Scientist: One target arginine sits amid two phenylalanines, a valine and an aspartate of the starting minibinder. It belongs to a winged helix-turn-helix domain-containing protein from Actinomycetota.

The target is: MTDFLQDQLQAMAARLKELKPLHEEYLKLERAKAALEGLDTPAKRGPGRPRGSASSGSGNGRRRRRRQGGTRAQQALAAVRQQPGVSVRELSEKLGVKHPNYMYRVMNELEGDGAVKKEGRGYVAA

The starting binder is: SMSPKELEQLVLLLTFEYLFYGKGDPEALERILDEMIKAAENPKVRQLAKNMKKDYDEFMNMPLPGKEDVNRFDRKMESSRDRIEEALQ

Structure prediction before any mutation:
């Protein structure tokens, strides 16, 4: 396994460590909710099947993407603030991004989040 | 239970997902896709990884992608991730 893959594994482990207490809190709340429902619903177990739990989990990834951005998104926003009007091509060169088309993906997200706006051929901070 | 090679494949897939949604380094994404193809023992998984890499390369070489091209690219990567994960079960 290369040093690159070990670095990615290390980052993933750190993220799991951050998420563990939130997951534990979720489980405690779920138990508390079930206990309260048992007090209101005599002899009932029927609603024990969680619906769409996997679907609910996937939504968190989208919110995290928009709120946090990525390393490239943070770098791009900083560059736009430093040089209003900078183009995607200029951003790719400034940030050393091998694939300039990746920056279109980054800038579309920043624009959708309201962090930048398109002005002429370039971007300014919104 | 998962074999060591299947576990390696899953780790690569989860690493790709983490970096892709976090807008990580595109060169790292490219290398992970190459490693996923290399690590695949199952022919179905290998073909899915090859298709994923092809779609990745197609987008990176596309002239002047628009918003619809970016959205389609993101959906293709997500679909490929889901298919590979399903095939590993």
């Amino acid at each position: 396994m290369t040093d690159f893959l070990q670095d990615q594994l290390q980052a993933m482990a750190a993220r799991l460590k951050e998420l563990k207490p939130l997951h534990e809190e979720y489980l405690k709340l779920e138990r508390a909710k079930a206990a309260l429902e048992g007090l209101d619903t005599p002899a009932k177990r029927g609603p024990g099947r969680p619906r769409g739990s996997a679907s609910s989990g996937s939504g968190n990834g989208r919110r995290r993407r928009r709120r946090q951005g990525g390393t490239r998104a943070q770098q791009a926003l900083a560059a736009v603030r430093q040089q209003p009007g900078v183009s995607v091509r200029e951003l790719s060169e400034k940030l050393g991004v091998k694939h300039p088309n990746y920056m279109y993906r980054v800038m579309n997200e920043l624009e959708g989040d309201g962090a930048v706006k398109k002005e002429g051929r370039g971007y300014v901070a919104a | 239970s998962m074999s060591p090679k299947e576990l390696e494949q899953l780790v690569l897939l989860l690493t790709f997902e983490y970096l892709f949604y976090g807008k990580g380094d595109p060169e790292a994404l490219e290398r992970i896709l190459d490693e996923m193809i290399k690590a695949a023992e199952n022919p179905k998984v290998r073909q899915l990884a090859k298709n994923m890499k092809k779609d990745y390369d197609e987008f990176m070489n596309m002239p002047l992608p628009g918003k619809e091209d970016v959205n389609r690219f993101d959906r293709k990567m997500e679909s490929s991730r889901d298919r590979i994960e399903e095939a590993l079960q």

How are designs compared?

Colleague: Every structure is computed, and every effect reflects a model's assessment of the predicted interface rather than a measurement. Each design adds binder mutations to the incumbent, the best so far, and is compared with it. Your arginine is target R105.

Scientist: What about A28V in helix 2 with P65Y in a loop?

Colleague: The predicted effect is negative. Binder A28 rests against target F4, and P65 against target N101 and Y104. The mutant cannot be placed reliably, so its contacts offer no explanation.

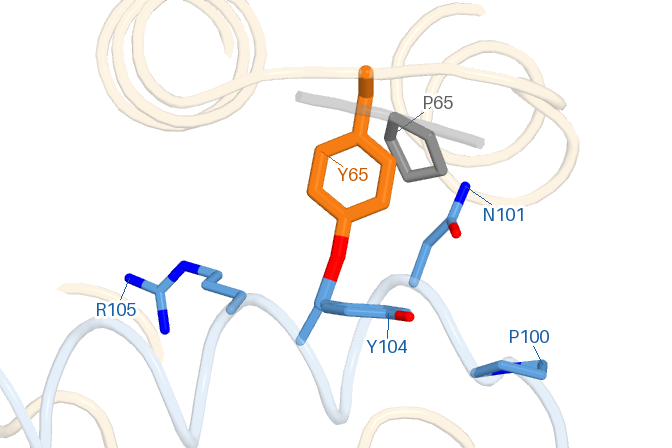
P65Y near target N101 and Y104, with the old side chain gray, the new one orange and target residues blue. Here and below, any dashes link polar atoms that lie close in one sampled model; the text follows the consensus of the predictions, so the two can differ.

Scientist: And E27S, in helix 2?

Colleague: It has a negative predicted effect. The glutamate lies against target K98 and hydrogen-bonds to its backbone, whereas serine only grazes it. The binder shifts, and its V11 leaves target L9. Serine probably lacks the reach and charge that suit this lysine.

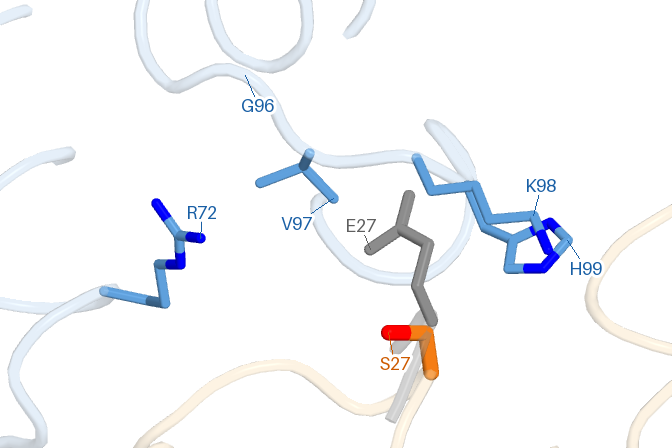
E27S beside target V97, K98 and H99.

Scientist: How do G22E in helix 1 and E78D in helix 4 fare?

Colleague: Their predicted effect is positive, making this the incumbent. G22 hardly meets the target, but E22 forms a backbone-to-backbone hydrogen bond with target T71. Position 78 stays marginal. As the binder shifts, its G24 bonds to target R72 and its E27 pairs with target K98, though some helix 1 contacts go. The new bonds may explain the gain, but neither mutation is isolated.

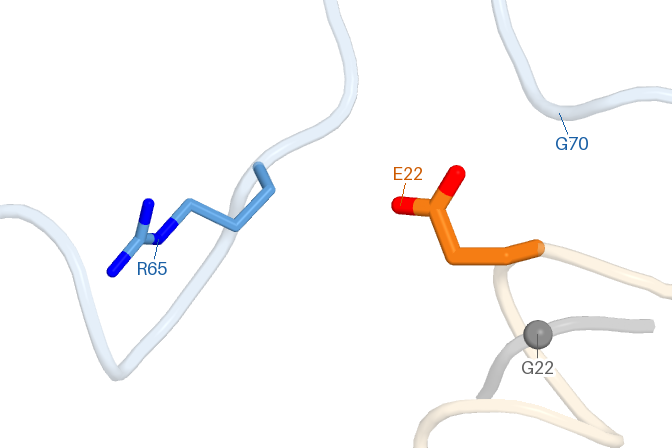
G22E with target R65 and G70.

Scientist: What does Y21D do in helix 1?

Colleague: The predicted effect is negative. Both side chains only skim the target, so local contacts explain little. The cost may come from a shifted pose, which breaks hydrogen bonds from binder E22 and N71 to target T71 and N108, respectively.

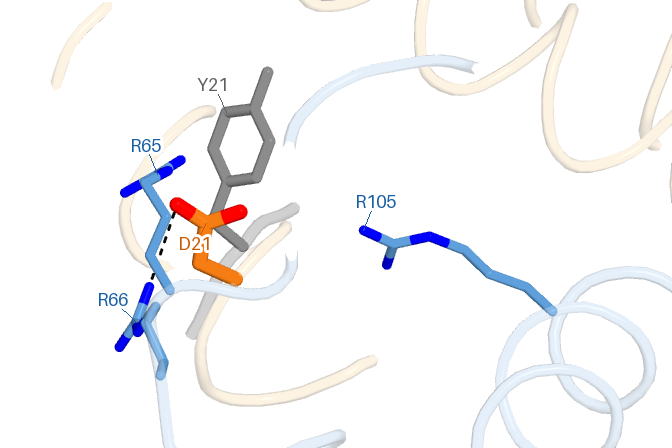
Y21D near target R65, R66 and R105, with the old binder overlaid on the new pose.

Scientist: Suppose F20R in helix 1 comes with P65V?

Colleague: That pair is negative in the prediction. F20 lies against target Y102 and R105; arginine loses that packing and, despite a backbone hydrogen bond, puts a like charge beside R105. Binder V65 keeps proline's partners, so I suspect position 20, without proof.

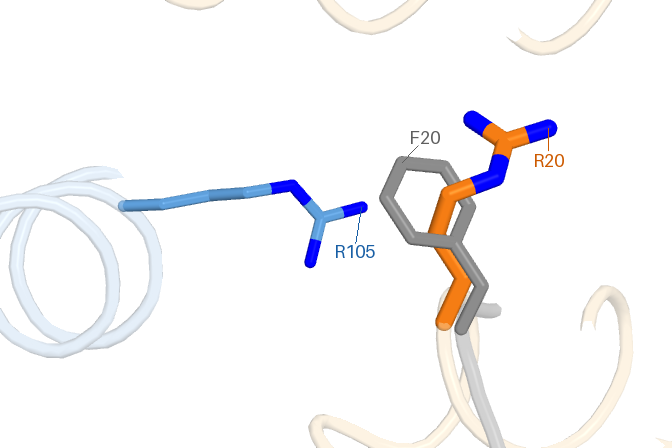
F20R beside target R105, with the old binder overlaid on the new pose.

Scientist: And L29A in helix 2 with V70I in helix 4?

Colleague: Here the predicted effect is positive, and both join the incumbent. Position 29 has no consistent target contact either way. Isoleucine, like valine, sits against target Y104, R105 and N108, and its extra carbon may fill the space better. Other contacts rearrange, with binder E17 gaining a salt bridge to target R66 and binder E27 losing its own. Either mutation could be responsible.

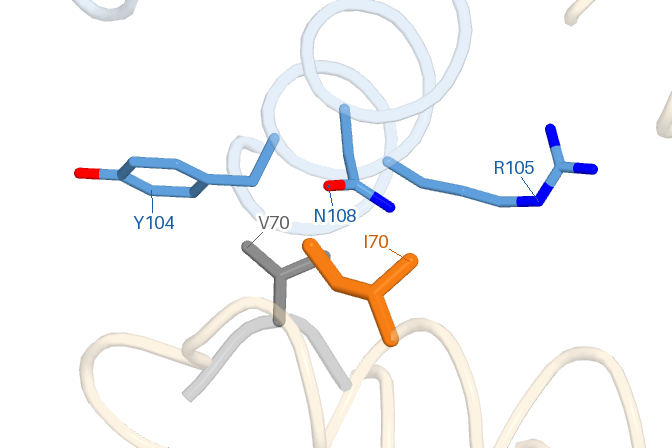
V70I against target Y104, R105 and N108.

Scientist: What about L10T in helix 1 with D78W?

Colleague: The predicted effect is roughly neutral, so the incumbent stays. Neither residue at position 10 engages the target steadily. D78 by now forms salt bridges with target R66 and R67, while tryptophan leans on target R51 and R62. Aromatic rings can pack well against arginine, perhaps offsetting the lost charge pairs.

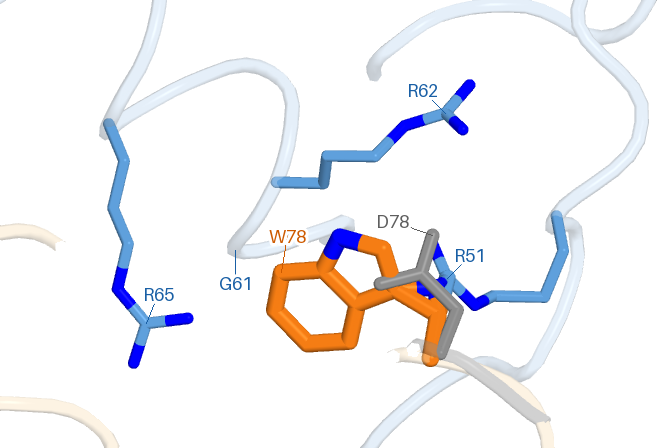
D78W near target R51 and R62, with the old binder overlaid on the new pose.

Scientist: And T15W with E22T, both in helix 1?

Colleague: Essentially neutral in the prediction, and neither is kept. T15 touches target M12; tryptophan also reaches target A11 and hydrogen-bonds to Q8. Binder T22 retains the bonds to target T71, plausibly because they rely on backbone. Losing the bridge from binder E17 to target R66 may cancel the added packing.

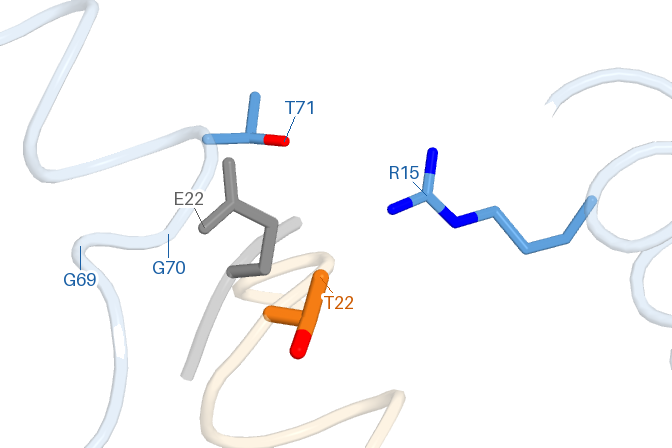
E22T beside target G69, G70 and T71.

Scientist: What happens with D25T in a loop and K67I in helix 4?

Colleague: The predicted effect is strongly negative. D25 has no regular partner, K67 only brushes target N108, and the mutant has no trustworthy placement, so contacts leave this unexplained. In the starting design they pair with target R72 and E111, respectively, so their charges might matter.

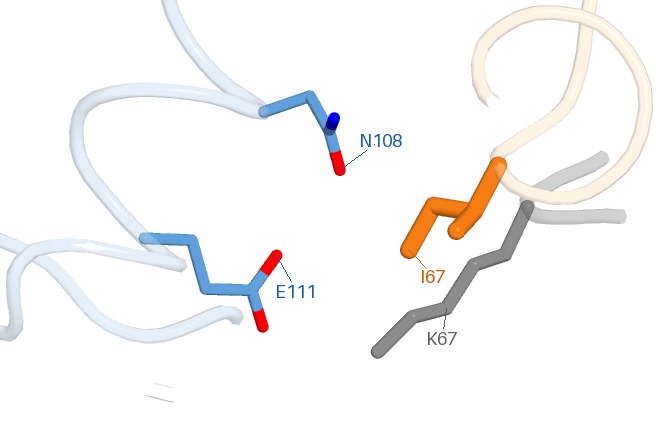
K67I near target N108 and E111.

Scientist: How about F20D with E22S?

Colleague: They have a large negative predicted effect. Aspartate gives up phenylalanine's packing against target Y102 and R105, and serine loses the bonds to target T71 as the binder moves. Designs with either charge at position 20 fare worse, suggesting the ring matters, although each carries another mutation.

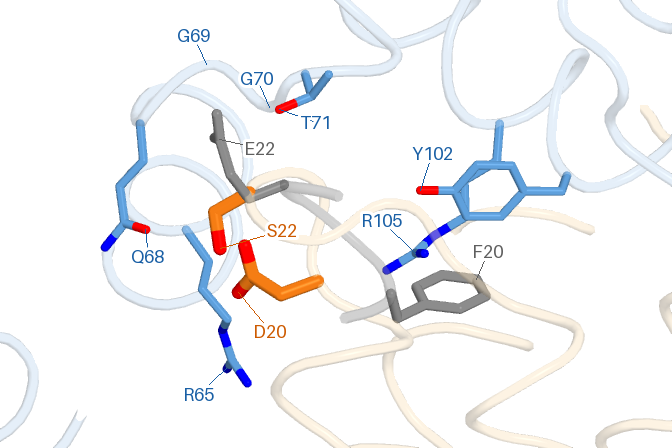
E22S and F20D with target T71, Y102 and R105.

Scientist: And E27K alone?

Colleague: Its predicted effect is sharply negative. E27 now rests on target H99, while lysine finds no lasting partner. The pose shifts, and binder E17 and D78 lose their bridges to target R66. Together with serine's result, this suggests that an acid suits the basic surroundings.

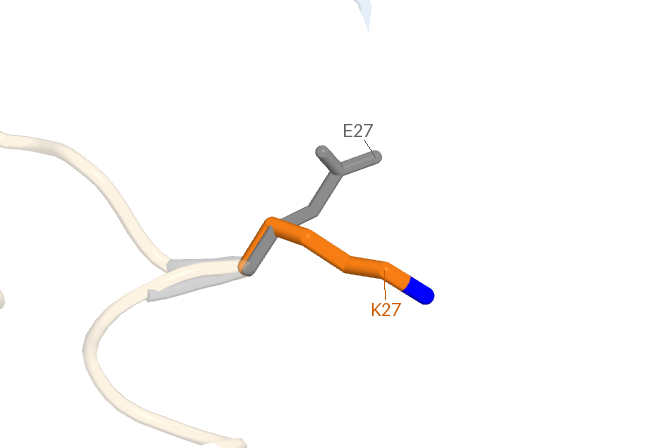
E27K with the old binder overlaid on the new pose and no target residue close enough to draw.

Scientist: What of the loop mutations G24I and Q89D?

Colleague: The prediction is for a negative effect. G24 makes a backbone hydrogen bond with target R72; isoleucine instead meets target T71 in a different pose. Position 89 stays off the interface. Glycine may allow a turn that a branched residue resists.

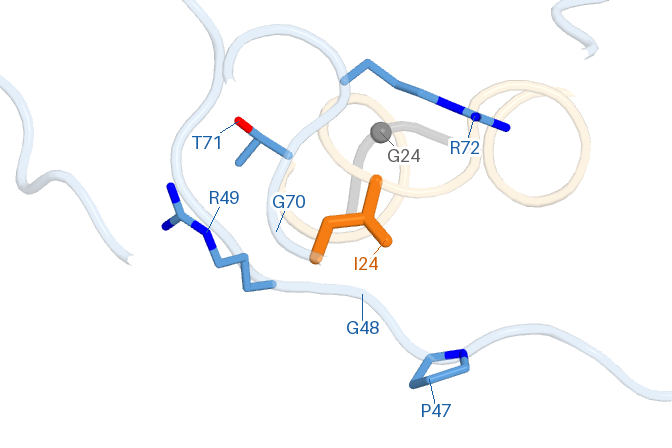
G24I near target T71 and R72, with the old binder overlaid on the new pose.

Scientist: And R31G in helix 2 with F59W in helix 3?

Colleague: Together their predicted effect is negative. R31 lies against target M1 and L5, contacts that glycine loses. Tryptophan preserves phenylalanine's packing and backbone bond with target N101. Glycine also tends to loosen helices, making it the likelier cause, though the two are not separated.

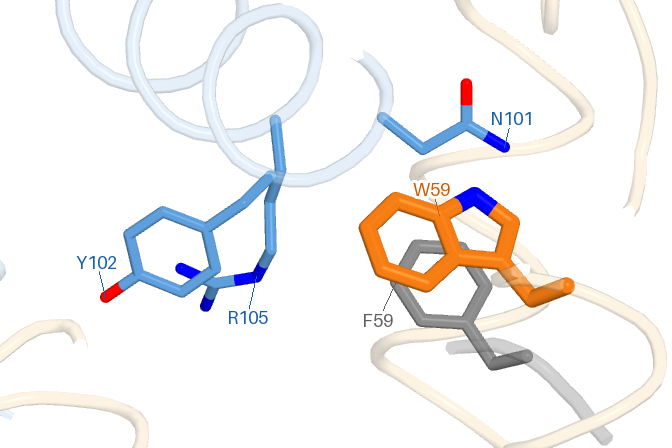
F59W beside target N101, Y102 and R105.

Scientist: What comes of L64M in a loop with I70Q?

Colleague: A strongly negative predicted effect. Position 64 loses only a glancing touch on target Y104. Glutamine keeps target R105 and hydrogen-bonds to N108, but gives up isoleucine's contact with Y104. Binder D78 also loses its salt bridges, and binder D74 approaches the like-charged target E109. A polar group probably substitutes poorly for hydrophobic packing here.

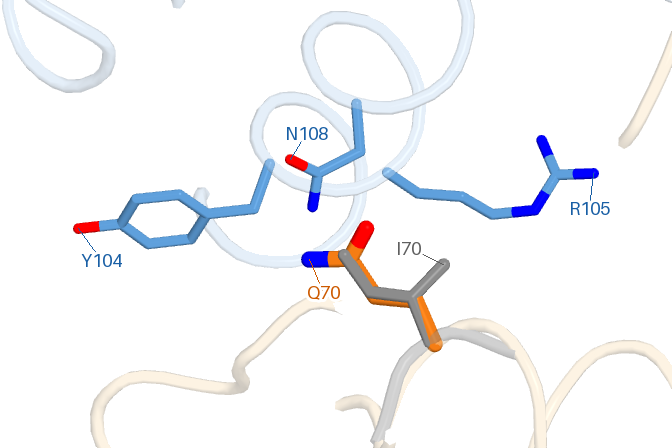
I70Q near target Y104, R105 and N108, with the old binder overlaid on the new pose.

Scientist: And R81M, in helix 4?

Colleague: The predicted effect is positive, and this becomes the incumbent. R81 holds a positive charge near target R62 and R66, whereas neutral methionine settles against R62. Binder D82 gains a salt bridge to target R62, while binder D78 loses one to target R67. Relief of repulsion is the likely reason.

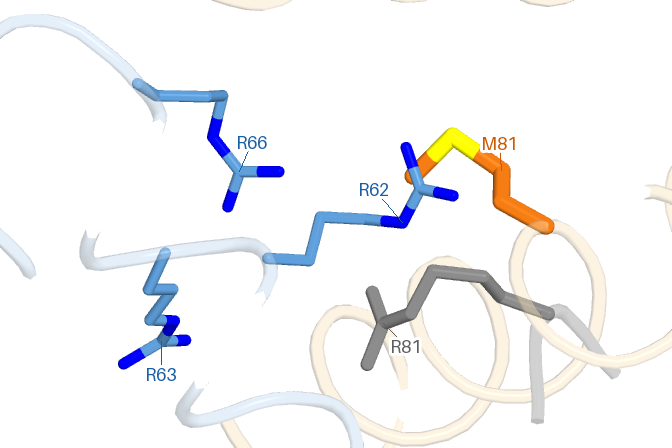
R81M among target R62, R63 and R66.

Scientist: What does F73W do in the same helix?

Colleague: Its predicted effect is about neutral, so phenylalanine stays. Either ring lies against target R105. Binder M60 gains a backbone bond to target H99 as binder P26 loses touch with it. The larger ring appears tolerated.

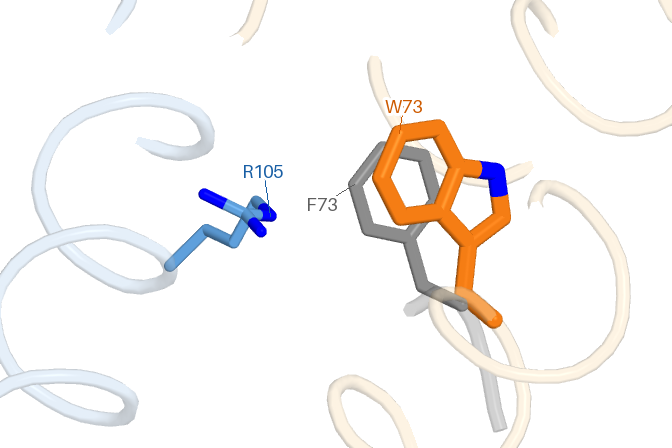
F73W against target R105.

Scientist: Which design ranks highest overall?

Colleague: The one carrying G22E, L29A, V70I, E78D and R81M. Against the start, the predicted effect is strongly positive, and the interface is modelled with confidence.

Its sequence is: SMSPKELEQLVLLLTFEYLFYEKGDPEAAERILDEMIKAAENPKVRQLAKNMKKDYDEFMNMPLPGKEDINRFDRKMDSSMDRIEEALQ

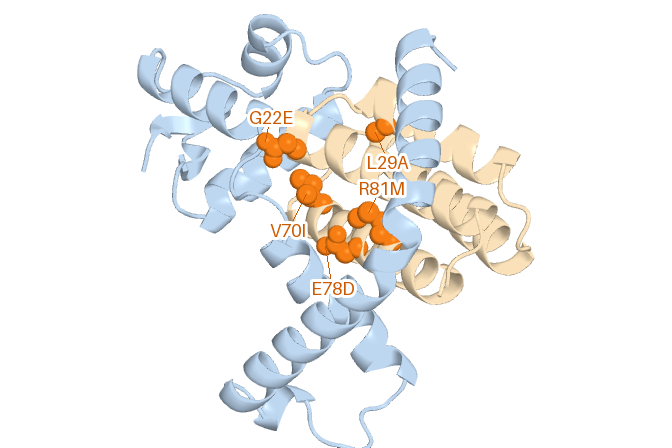
The final complex, with the target pale blue, the binder pale orange and side chains that differ from the start as orange spheres.

Scientist: So what does this target want from a binder?

Colleague: The predictions favor acids facing its arginine-rich stretch. Binder E17, E22, D74, D78, D82 and E85 form salt bridges among target R62, R63, R66 and R67, with uncharged methionine preferred over arginine at binder position 81.

They also favor hydrophobic packing around target Y102, Y104 and R105, supplied by aromatic rings at binder positions 20 and 73 and a branched aliphatic residue at 70. Backbone hydrogen bonds tie binder E22 and G24 to target T71 and R72, and binder F59, M60 and M62 to target N101. Binder K67 pairs with target E111.

On the binder, single mutations argue against serine or lysine at 27 and aspartate at 21. Less directly, paired mutations argue against charge at 20, bulk at 24, glycine at 31, glutamine at 70, replacing P65, or removing the charges at 25 and 67. No design with an added tryptophan improves on its incumbent, so the predictions favor matched charge and fit over sheer size.